Side-chain changes in a nanobody designed against a RidA family protein

The target was a RidA family protein from Bacillaceae. The site was a largely helical surface, rich in acidic residues and bordered by loops.

Target sequence: MEVIKGNLPNLGPLSVAVKKNQMFYTSVIPVYRDGSFETGDFTKQAELAFGNLQILAEDAGGSLRDIVQVTVYLTDIHDTPKMNEVWKEFFQDPYPNRATLGISSLTVPDLKIELVATAIIEQD

Starting nanobody: QVQLVESGGGLVQAGGSLRLSCAASGFTGKILRMAWYRQAPGKEREWVAAINVKDGITKYADSVKGRFTISRDNAKNTVYLQMNSLKPEDTAVYYCYVLSKDLYWGQGTQVTVSA

Modelled complex:
């Protein structure tokens, strides 16, 4: 099993992303390389979360086109329209499979979004 | 040190055009994505346009499709936003961003479109 770091901080007893064979698994939050969190408006947080997903997918030798499934966790489900606008910036048809869920909180206070994603990254 | 410098903002009448520039410097890794965002008074920031560097694919928010064009000068690490057929609702502070090893935001440039 290969650990994919993408220059992102490790914030606990976990790997930010892993790859085994062609299977890529990750969870991403709005965190900067220096460990600080984006706690601004929803759009800034979503941009960083999806940006981190892109960084990790490319560090694994793939791209956002290899993402097959994303689960979107929102601390306020009413942010779904704004999330969809950011989603359209990063993805296009055919879109990844997606679930979007409202939750009471994330581990880090003031964060509004977390993504859990899987990809299939084929070797050349 | 990473720096993003926006320019080209200003006051323009409805129907007019402006061209925004964002010069990016000090990056030590590959640039993956460049984009423009805007924030109108009392509103949250919204995405306007983006370009994915690896494949050159450009994307636009529905509100600006057909009017705005994002482009990139690889030699200068500069992203542009050509804004045509401007409307009063385009009035906002426009921010560039660059995705590399991290996400970097510019400080913004004001665009004001008078009726």
């Amino acid at each position: 099993m290969e650990v994919i770091k993408g220059n992102l901080p490790n914030l606990g007893p976990l790997s930010v992303a892993v790859k085994k064979n062609q299977m890529f698994y990750t969870s991403v939050i709005p965190v900067y390389r220096d460990g600080s969190f984006e706690t601004g408006d929803f759009t800034k947080q979503a941009e960083l979360a999806f940006g981190n997903l892109q960084i990790l997918a490319e560090d694994a030798g793939g791209s956002l086109r290899d993402i097959v499934q994303v689960t979107v966790y929102l601390t306020d489900i009413h942010d779904t329209p704004k999330m969809n606008e950011v989603w359209k910036e990063f993805f296009q048809d055919p879109y990844p499979n997606r679930a979007t869920l409202g939750i009471s909180s994330l581990t880090v206070p003031d964060l509004k979004i977390e993504l859990v994603a899987t990809a299939i990254i084929e070797q050349d | 040190q990473v720096q993003l410098v926006e320019s080209g903002g200003g006051l323009v009448q409805a129907g007019g055009s402006l061209r925004l520039s964002c010069a990016a410097s000090g990056f030590t890794g590959k640039i993956l994505r460049m984009a423009w965002y805007r924030q109108a008074p009392g509103k949250e920031r919204e995405w306007v346009a983006a370009i994915n560097v690896k494949d050159g694919i450009t994307k636009y928010a529905d509100s600006v499709k057909g009017r705005f064009t994002i482009s990139r000068d690889n030699a200068k690490n500069t992203v542009y936003l050509q804004m045509n057929s401007l409307k009063p609702e385009d009035t906002a502070v426009y921010y560039c961003y660059v995705l590399s090893k991290d996400l970097y935001w510019g400080q913004g440039t004001q665009v004001t479109v008078s009726a």

All structures, and every gain, loss or lack of effect, were computed rather than measured. Residues are numbered sequentially along each chain, not by an antibody scheme. Each candidate was made from, and compared with, the best design so far, called the reference.

Leu32Arg/Lys59His/Lys101Asn in the binder was expected to raise affinity, and this candidate became the reference. In CDR1, Arg32 kept the leucine's packing against target Ile55 and Glu58 and added salt bridges to Glu58 and Asp59, a plausible benefit on this acidic patch. In CDR2, His59 gave up some hydrogen bonds but reached target Phe90, while Asn101 in CDR3 settled against target Arg33.

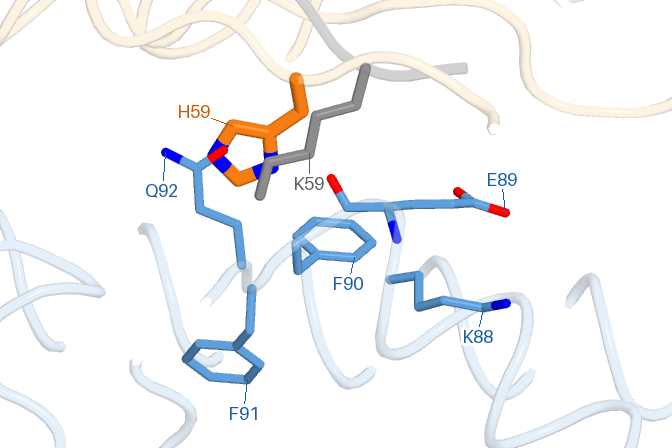
Lys59His near target Lys88 to Gln92, with the old side chain gray, the new one orange and target residues blue. Each close-up shows one of several predicted models, with close polar atoms joined by dashes; only those that persist from model to model count as bonds in the text.

Predicted affinity for the Arg32Val/Thr58His variant went down. Valine still touched target Glu58 but, being short and uncharged, formed neither salt bridge. Binder position 58 only grazed target Gln92 before and after, so the lost charge pairing was the likelier cause.

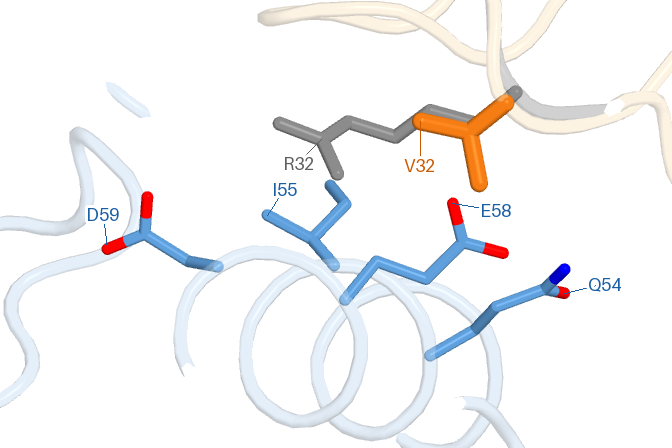
Arg32Val beside target Gln54, Ile55, Glu58 and Asp59.

With Asn52Asp/Leu103Ile, the modelled complex seemed more tightly bound, and both changes were carried forward. Asp52 retained the hydrogen bond to target Gln54, and both it and binder Asp55 gained salt bridges to target Arg65. Ile103 lay against target Leu48 as leucine had, suggesting that the new charge pairing mattered more.

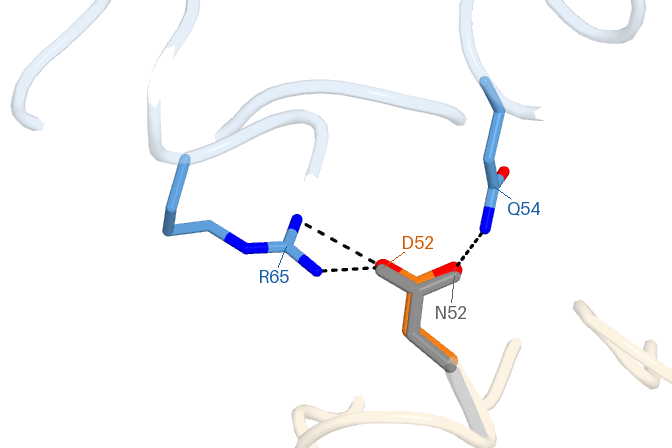
Asn52Asp beside target Gln54 and Arg65.

Given Arg32Tyr/Asp102His/Ile103Thr, binding was predicted to be essentially unaltered, and the reference stood. The binder's new tyrosine hydrogen-bonded to target Asp59, perhaps compensating for the lost salt bridges. His102 rested on target Arg33 instead of bonding to its backbone, and the smaller Thr103 scarcely reached target Leu48.

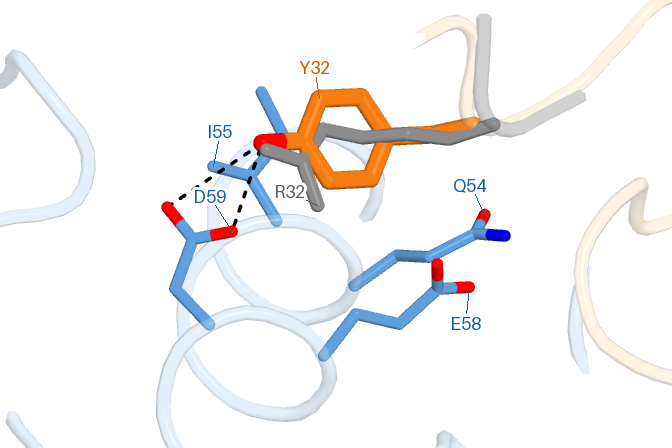
Arg32Tyr beside target Gln54, Ile55, Glu58 and Asp59.

Asp52Ser/Ser100Thr/Asp102Gln was expected to leave affinity about intact and was not adopted. Ser52 lost the bonds to target Gln54 and Arg65, Gln102 lost the bond to the target Arg33 backbone, and position 100 stayed peripheral. New hydrogen bonds from binder Asp55 to target Ser63 and binder His59 to the target Glu89 backbone may have offset these losses.

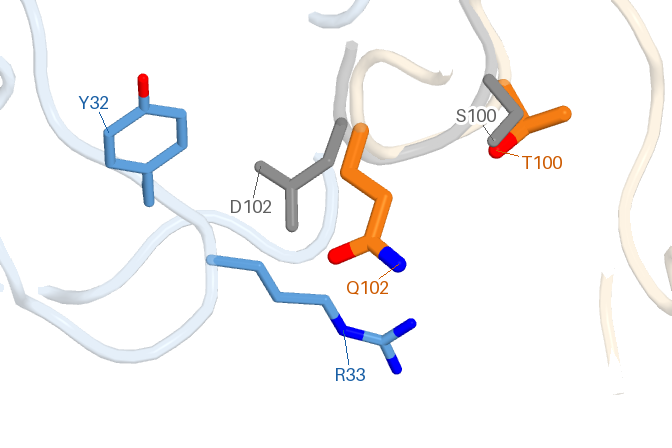
Asp102Gln and Ser100Thr with target Tyr32 and Arg33.

Predicted affinity for the Asp55Asn/His59Tyr/Leu99Asn variant fell sharply. Target Arg65 lost its salt bridges to binder positions 52 and 55, while Tyr59 added contact with target Phe90. Leu99 had packed against target Gly51, Gln54 and Ile55. Asparagine formed hydrogen bonds there, but these may not have repaid the cost of replacing a hydrophobic group with a polar one.

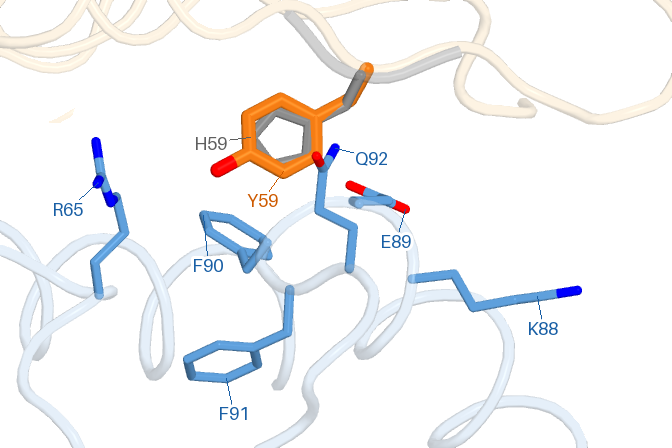
His59Tyr with target Arg65 and Lys88 to Gln92.

With Thr28Ser/Asp52Glu/Thr58Val, the modelled complex seemed more loosely bound. The longer Glu52 kept the salt bridge to target Arg65 but not the hydrogen bond to Gln54, and binder Lys54 lost its bond to the target Gly61 backbone. The Val58 backbone bonded to target Gln92, and position 28 made no lasting contact. No single cause was evident.

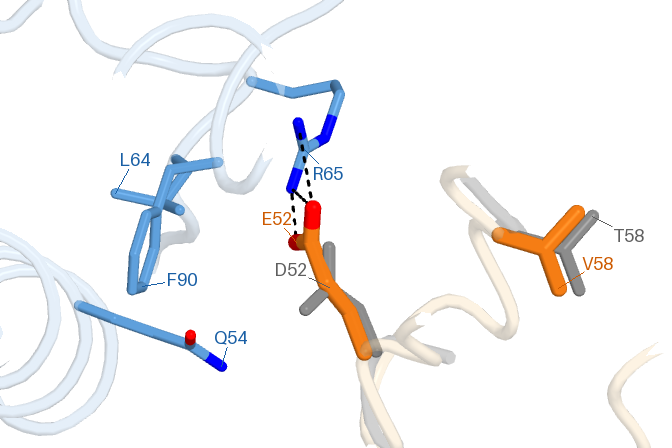
Asp52Glu and Thr58Val with target Gln54, Leu64, Arg65 and Phe90.

Given Arg32Asp/Tyr97His/Ile103Leu, predicted binding was greatly diminished. Asp32 put a negative charge beside target Glu58, probably turning attraction into repulsion. His97 lost the tyrosine's marginal contact with target Phe90, whereas Leu103 maintained the packing against target Leu48.

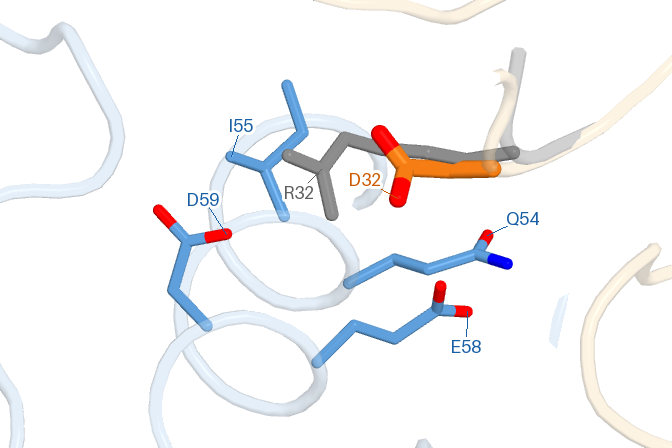
Arg32Asp beside target Gln54, Ile55, Glu58 and Asp59.

Ala50Met/Leu99Tyr/Ser100Trp was expected to lower affinity severely. The binder could not be placed reliably, so its new contacts were unknown. All three side chains grew, and because Leu99 already lay against the target helix at Gly51, crowding was one possible explanation.

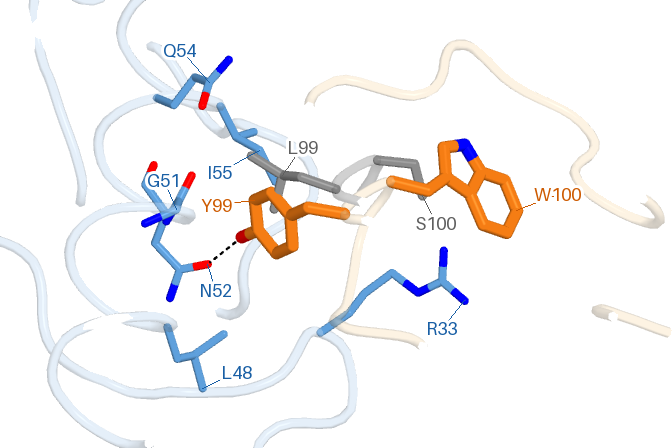
Leu99Tyr and Ser100Trp with target Arg33, Leu48, Gly51, Gln54 and Ile55.

Predicted affinity for the Arg32Leu/Asp52Asn/His59Lys variant dropped steeply. Restoring these starting residues removed the salt bridges from position 32 to target Glu58 and Asp59 and from position 52 to target Arg65. Lys59 lay against target Glu89 and Phe90 rather than Phe91 and Gln92. Leu32 still covered target Ile55 and Glu58, suggesting that packing alone was a poor substitute for charge pairing.

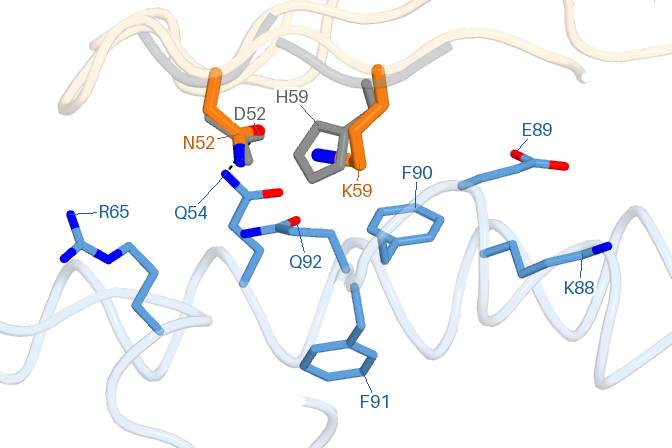
His59Lys and Asp52Asn with target Gln54, Arg65 and Lys88 to Gln92.

With Ala50Gly/Asp52Gly, the computed complex appeared less tightly bound. Neither glycine held a stable contact, ending a light touch on target Glu89 and the bonds to Gln54 and Arg65. Since serine at binder position 52 had been tolerated without those bonds, added backbone flexibility may have contributed.

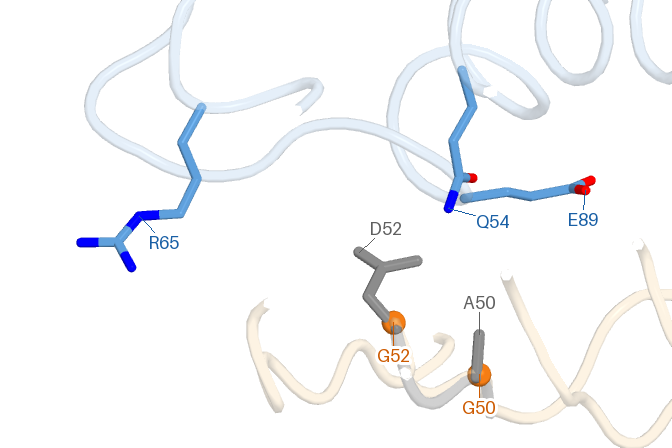
Asp52Gly and Ala50Gly with target Gln54, Arg65 and Glu89.

Given Arg32Trp/Ser100Gly, much weaker binding was expected. Tryptophan covered target Ile55 and Glu58 but, unlike arginine or tyrosine, made no bond to Asp59. Gly100 may also have loosened CDR3, where Leu99 lost contact with target Gln54 and Asp102 lost its bond to the target Arg33 backbone.

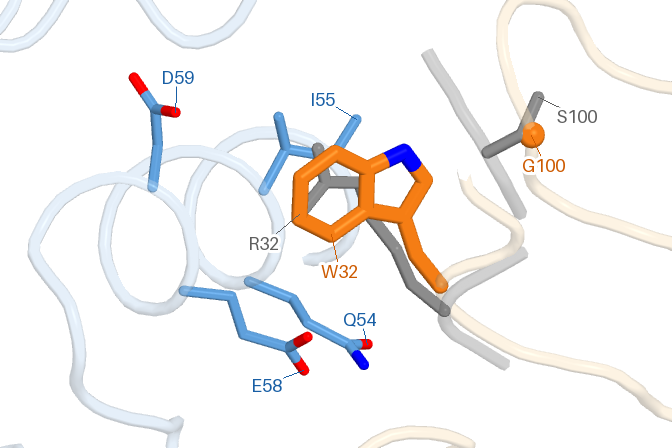
Arg32Trp and Ser100Gly with target Gln54, Ile55, Glu58 and Asp59.

Asp55Leu/Thr58His/Tyr97Ile was expected to raise affinity, and this candidate became the reference. Leu55 traded a salt bridge for packing against target Ser63 and Arg65. Ile97 rested against target Glu47, whereas tyrosine had only brushed Phe90, and His58 made no stable contact. Binder Arg33 gained a salt bridge to target Glu89, although binder Asp52 lost its bonds to target Gln54 and Arg65, and binder Arg45 its bridge to target Glu47. The new packing and charge pair apparently outweighed these losses, but no change could be credited alone.

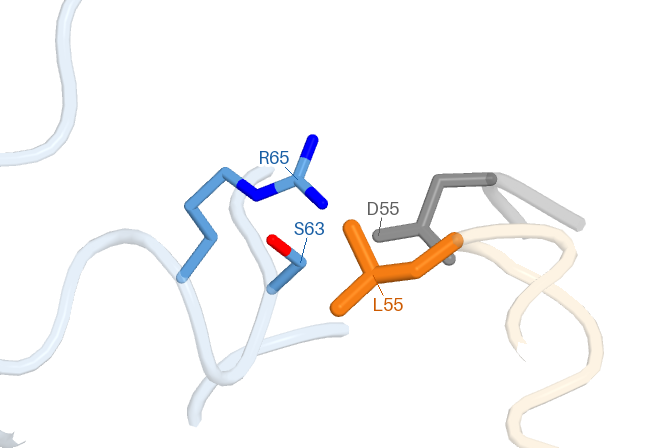
Asp55Leu beside target Ser63 and Arg65.

Predicted affinity for the Arg33Glu/His59Ile variant went far down, and no dependable arrangement of the complex emerged. In the reference, binder Arg33 bonded to target Gln54 and Glu89 and lay against Phe90, while binder His59 hydrogen-bonded to target Gln92 and the backbone of Lys88 and Glu89. Glutamate would probably repel target Glu89, and an isoleucine side chain cannot form hydrogen bonds.

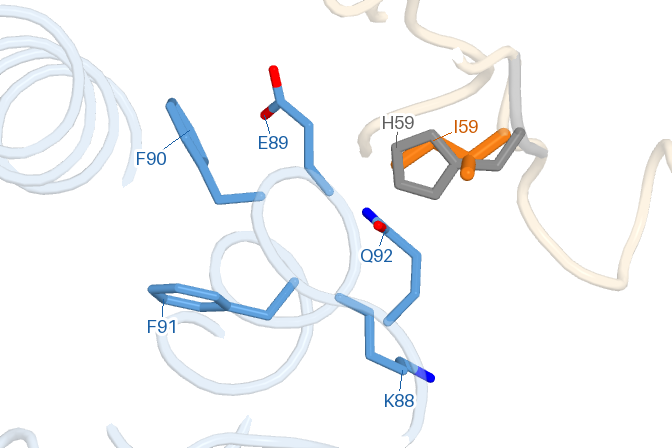
His59Ile, overlaid on the reference pose, with target Lys88 to Gln92.

With Arg33Val/Leu99Gln, the modelled complex seemed far more loosely bound, and its geometry was uncertain. Valine lacked the length and charge to link target Gln54 and Glu89, and glutamine would bring a polar group to the leucine's place against target Gly51 and Ile55. Either could have been responsible.

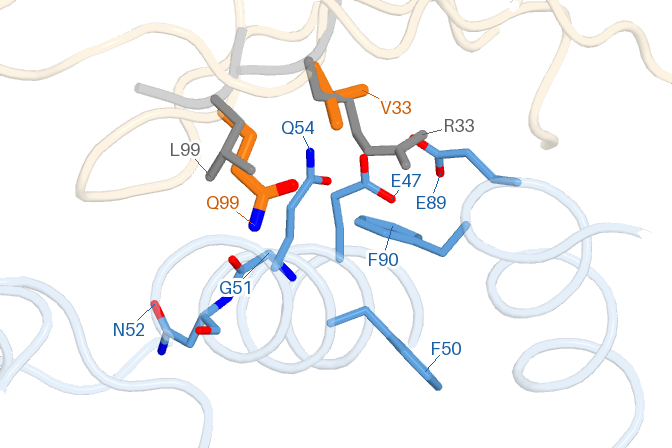
Leu99Gln and Arg33Val, overlaid on the reference pose, with target Glu47, Gly51, Gln54, Glu89 and Phe90.

Given Arg33Gly/Leu99Glu, binding was predicted to be greatly reduced, again without a reliable structure. Glycine removed the arginine side chain altogether, and glutamate presumably made a poor replacement for a hydrophobic residue facing an already acidic helix.

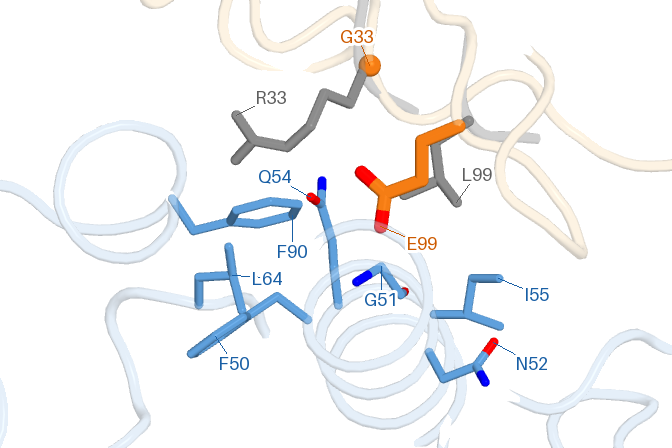
Arg33Gly and Leu99Glu, overlaid on the reference pose, with target Gly51, Gln54, Ile55 and Phe90.

Arg32Phe/Arg33Tyr in the binder was expected to lower affinity drastically, and the new contacts could not be established. Neutral aromatic rings could not reproduce the salt bridges to target Glu58, Asp59 and Glu89, suggesting that bulk could not stand in for the two positive charges.

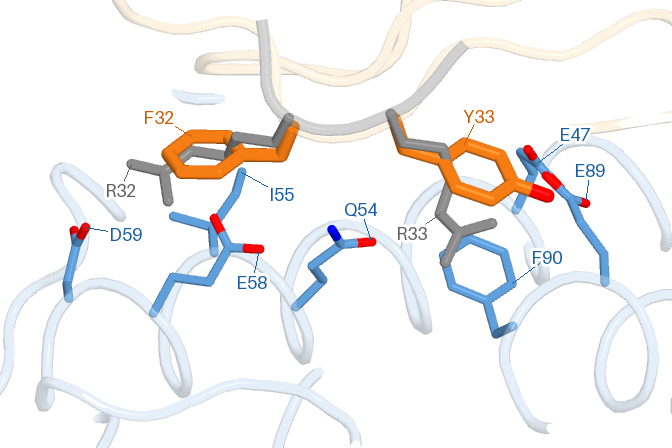
Arg33Tyr and Arg32Phe, overlaid on the reference pose, with target Gln54, Glu58, Asp59, Glu89 and Phe90.

Predicted affinity for the Asp52Thr/Leu55Ala/Leu99Val variant fell heavily, leaving the binder's placement unresolved. Threonine removed a negative charge that had sat near target Glu58. Shortening both leucines, however, probably sacrificed packing against target Ser63 and Arg65 and against Gly51, Gln54 and Ile55.

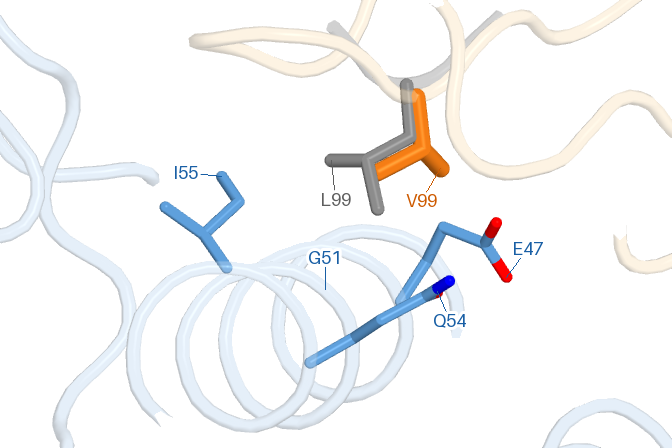
Leu99Val with target Glu47, Gly51, Gln54 and Ile55.

With Arg32Glu/Asn101Glu, the modelled complex seemed much more loosely bound. Glu32 faced target Glu58 with a like charge in place of the former salt bridges, and binder Arg33 lost its bridge to target Glu89. Glu101 lay against target Arg33 without forming a salt bridge. As with aspartate, repulsion at binder position 32 was a likely cause.

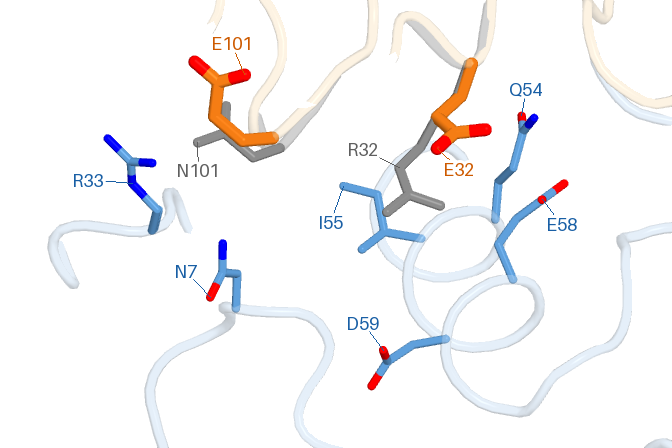
Arg32Glu and Asn101Glu with target Asn7, Arg33, Gln54, Ile55, Glu58 and Asp59.

The best design overall carried Leu32Arg/Asn52Asp/Asp55Leu/Thr58His/Lys59His/Tyr97Ile/Lys101Asn/Leu103Ile. It was predicted to bind far better than the starting nanobody, and its interface was modelled with confidence.

Final nanobody: QVQLVESGGGLVQAGGSLRLSCAASGFTGKIRRMAWYRQAPGKEREWVAAIDVKLGIHHYADSVKGRFTISRDNAKNTVYLQMNSLKPEDTAVYYCIVLSNDIYWGQGTQVTVSA

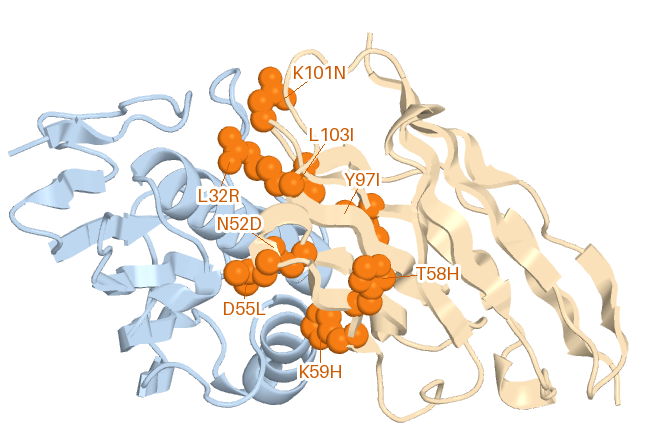
The whole final complex, with the target pale blue, the binder pale orange and side chains that differ from the start as orange spheres.

Taken together, the predictions favored two arginines in the binder's CDR1: Arg32 paired with target Glu58 and Asp59, and Arg33 spanning target Gln54, Glu89 and Phe90. Tyrosine, which also bonded to target Asp59, was the only replacement for Arg32 found in a candidate that held level. They also favored a medium-sized hydrophobic residue, Leu99, against target Gly51, Gln54 and Ile55. Every candidate that replaced binder Arg33 or Leu99 fared far worse, although each carried other changes too.

Around this core, the favored binder had histidine at 59 to hydrogen-bond to the target's Lys88 to Gln92 segment, and aliphatic side chains at 55, 97 and 103 against target Arg65, Glu47 and Leu48, respectively. Its framework aromatics Tyr37, Trp47 and Trp105 added packing but were never varied. Binder position 102 appeared more tolerant, and the value of Asp52 was uncertain once it lay near target Glu58. The predictions argued against acidic or purely hydrophobic residues at binder position 32, loss of the arginine at 33, polar, shorter or bulkier residues at 99, and, more tentatively, new glycines in the binding loops.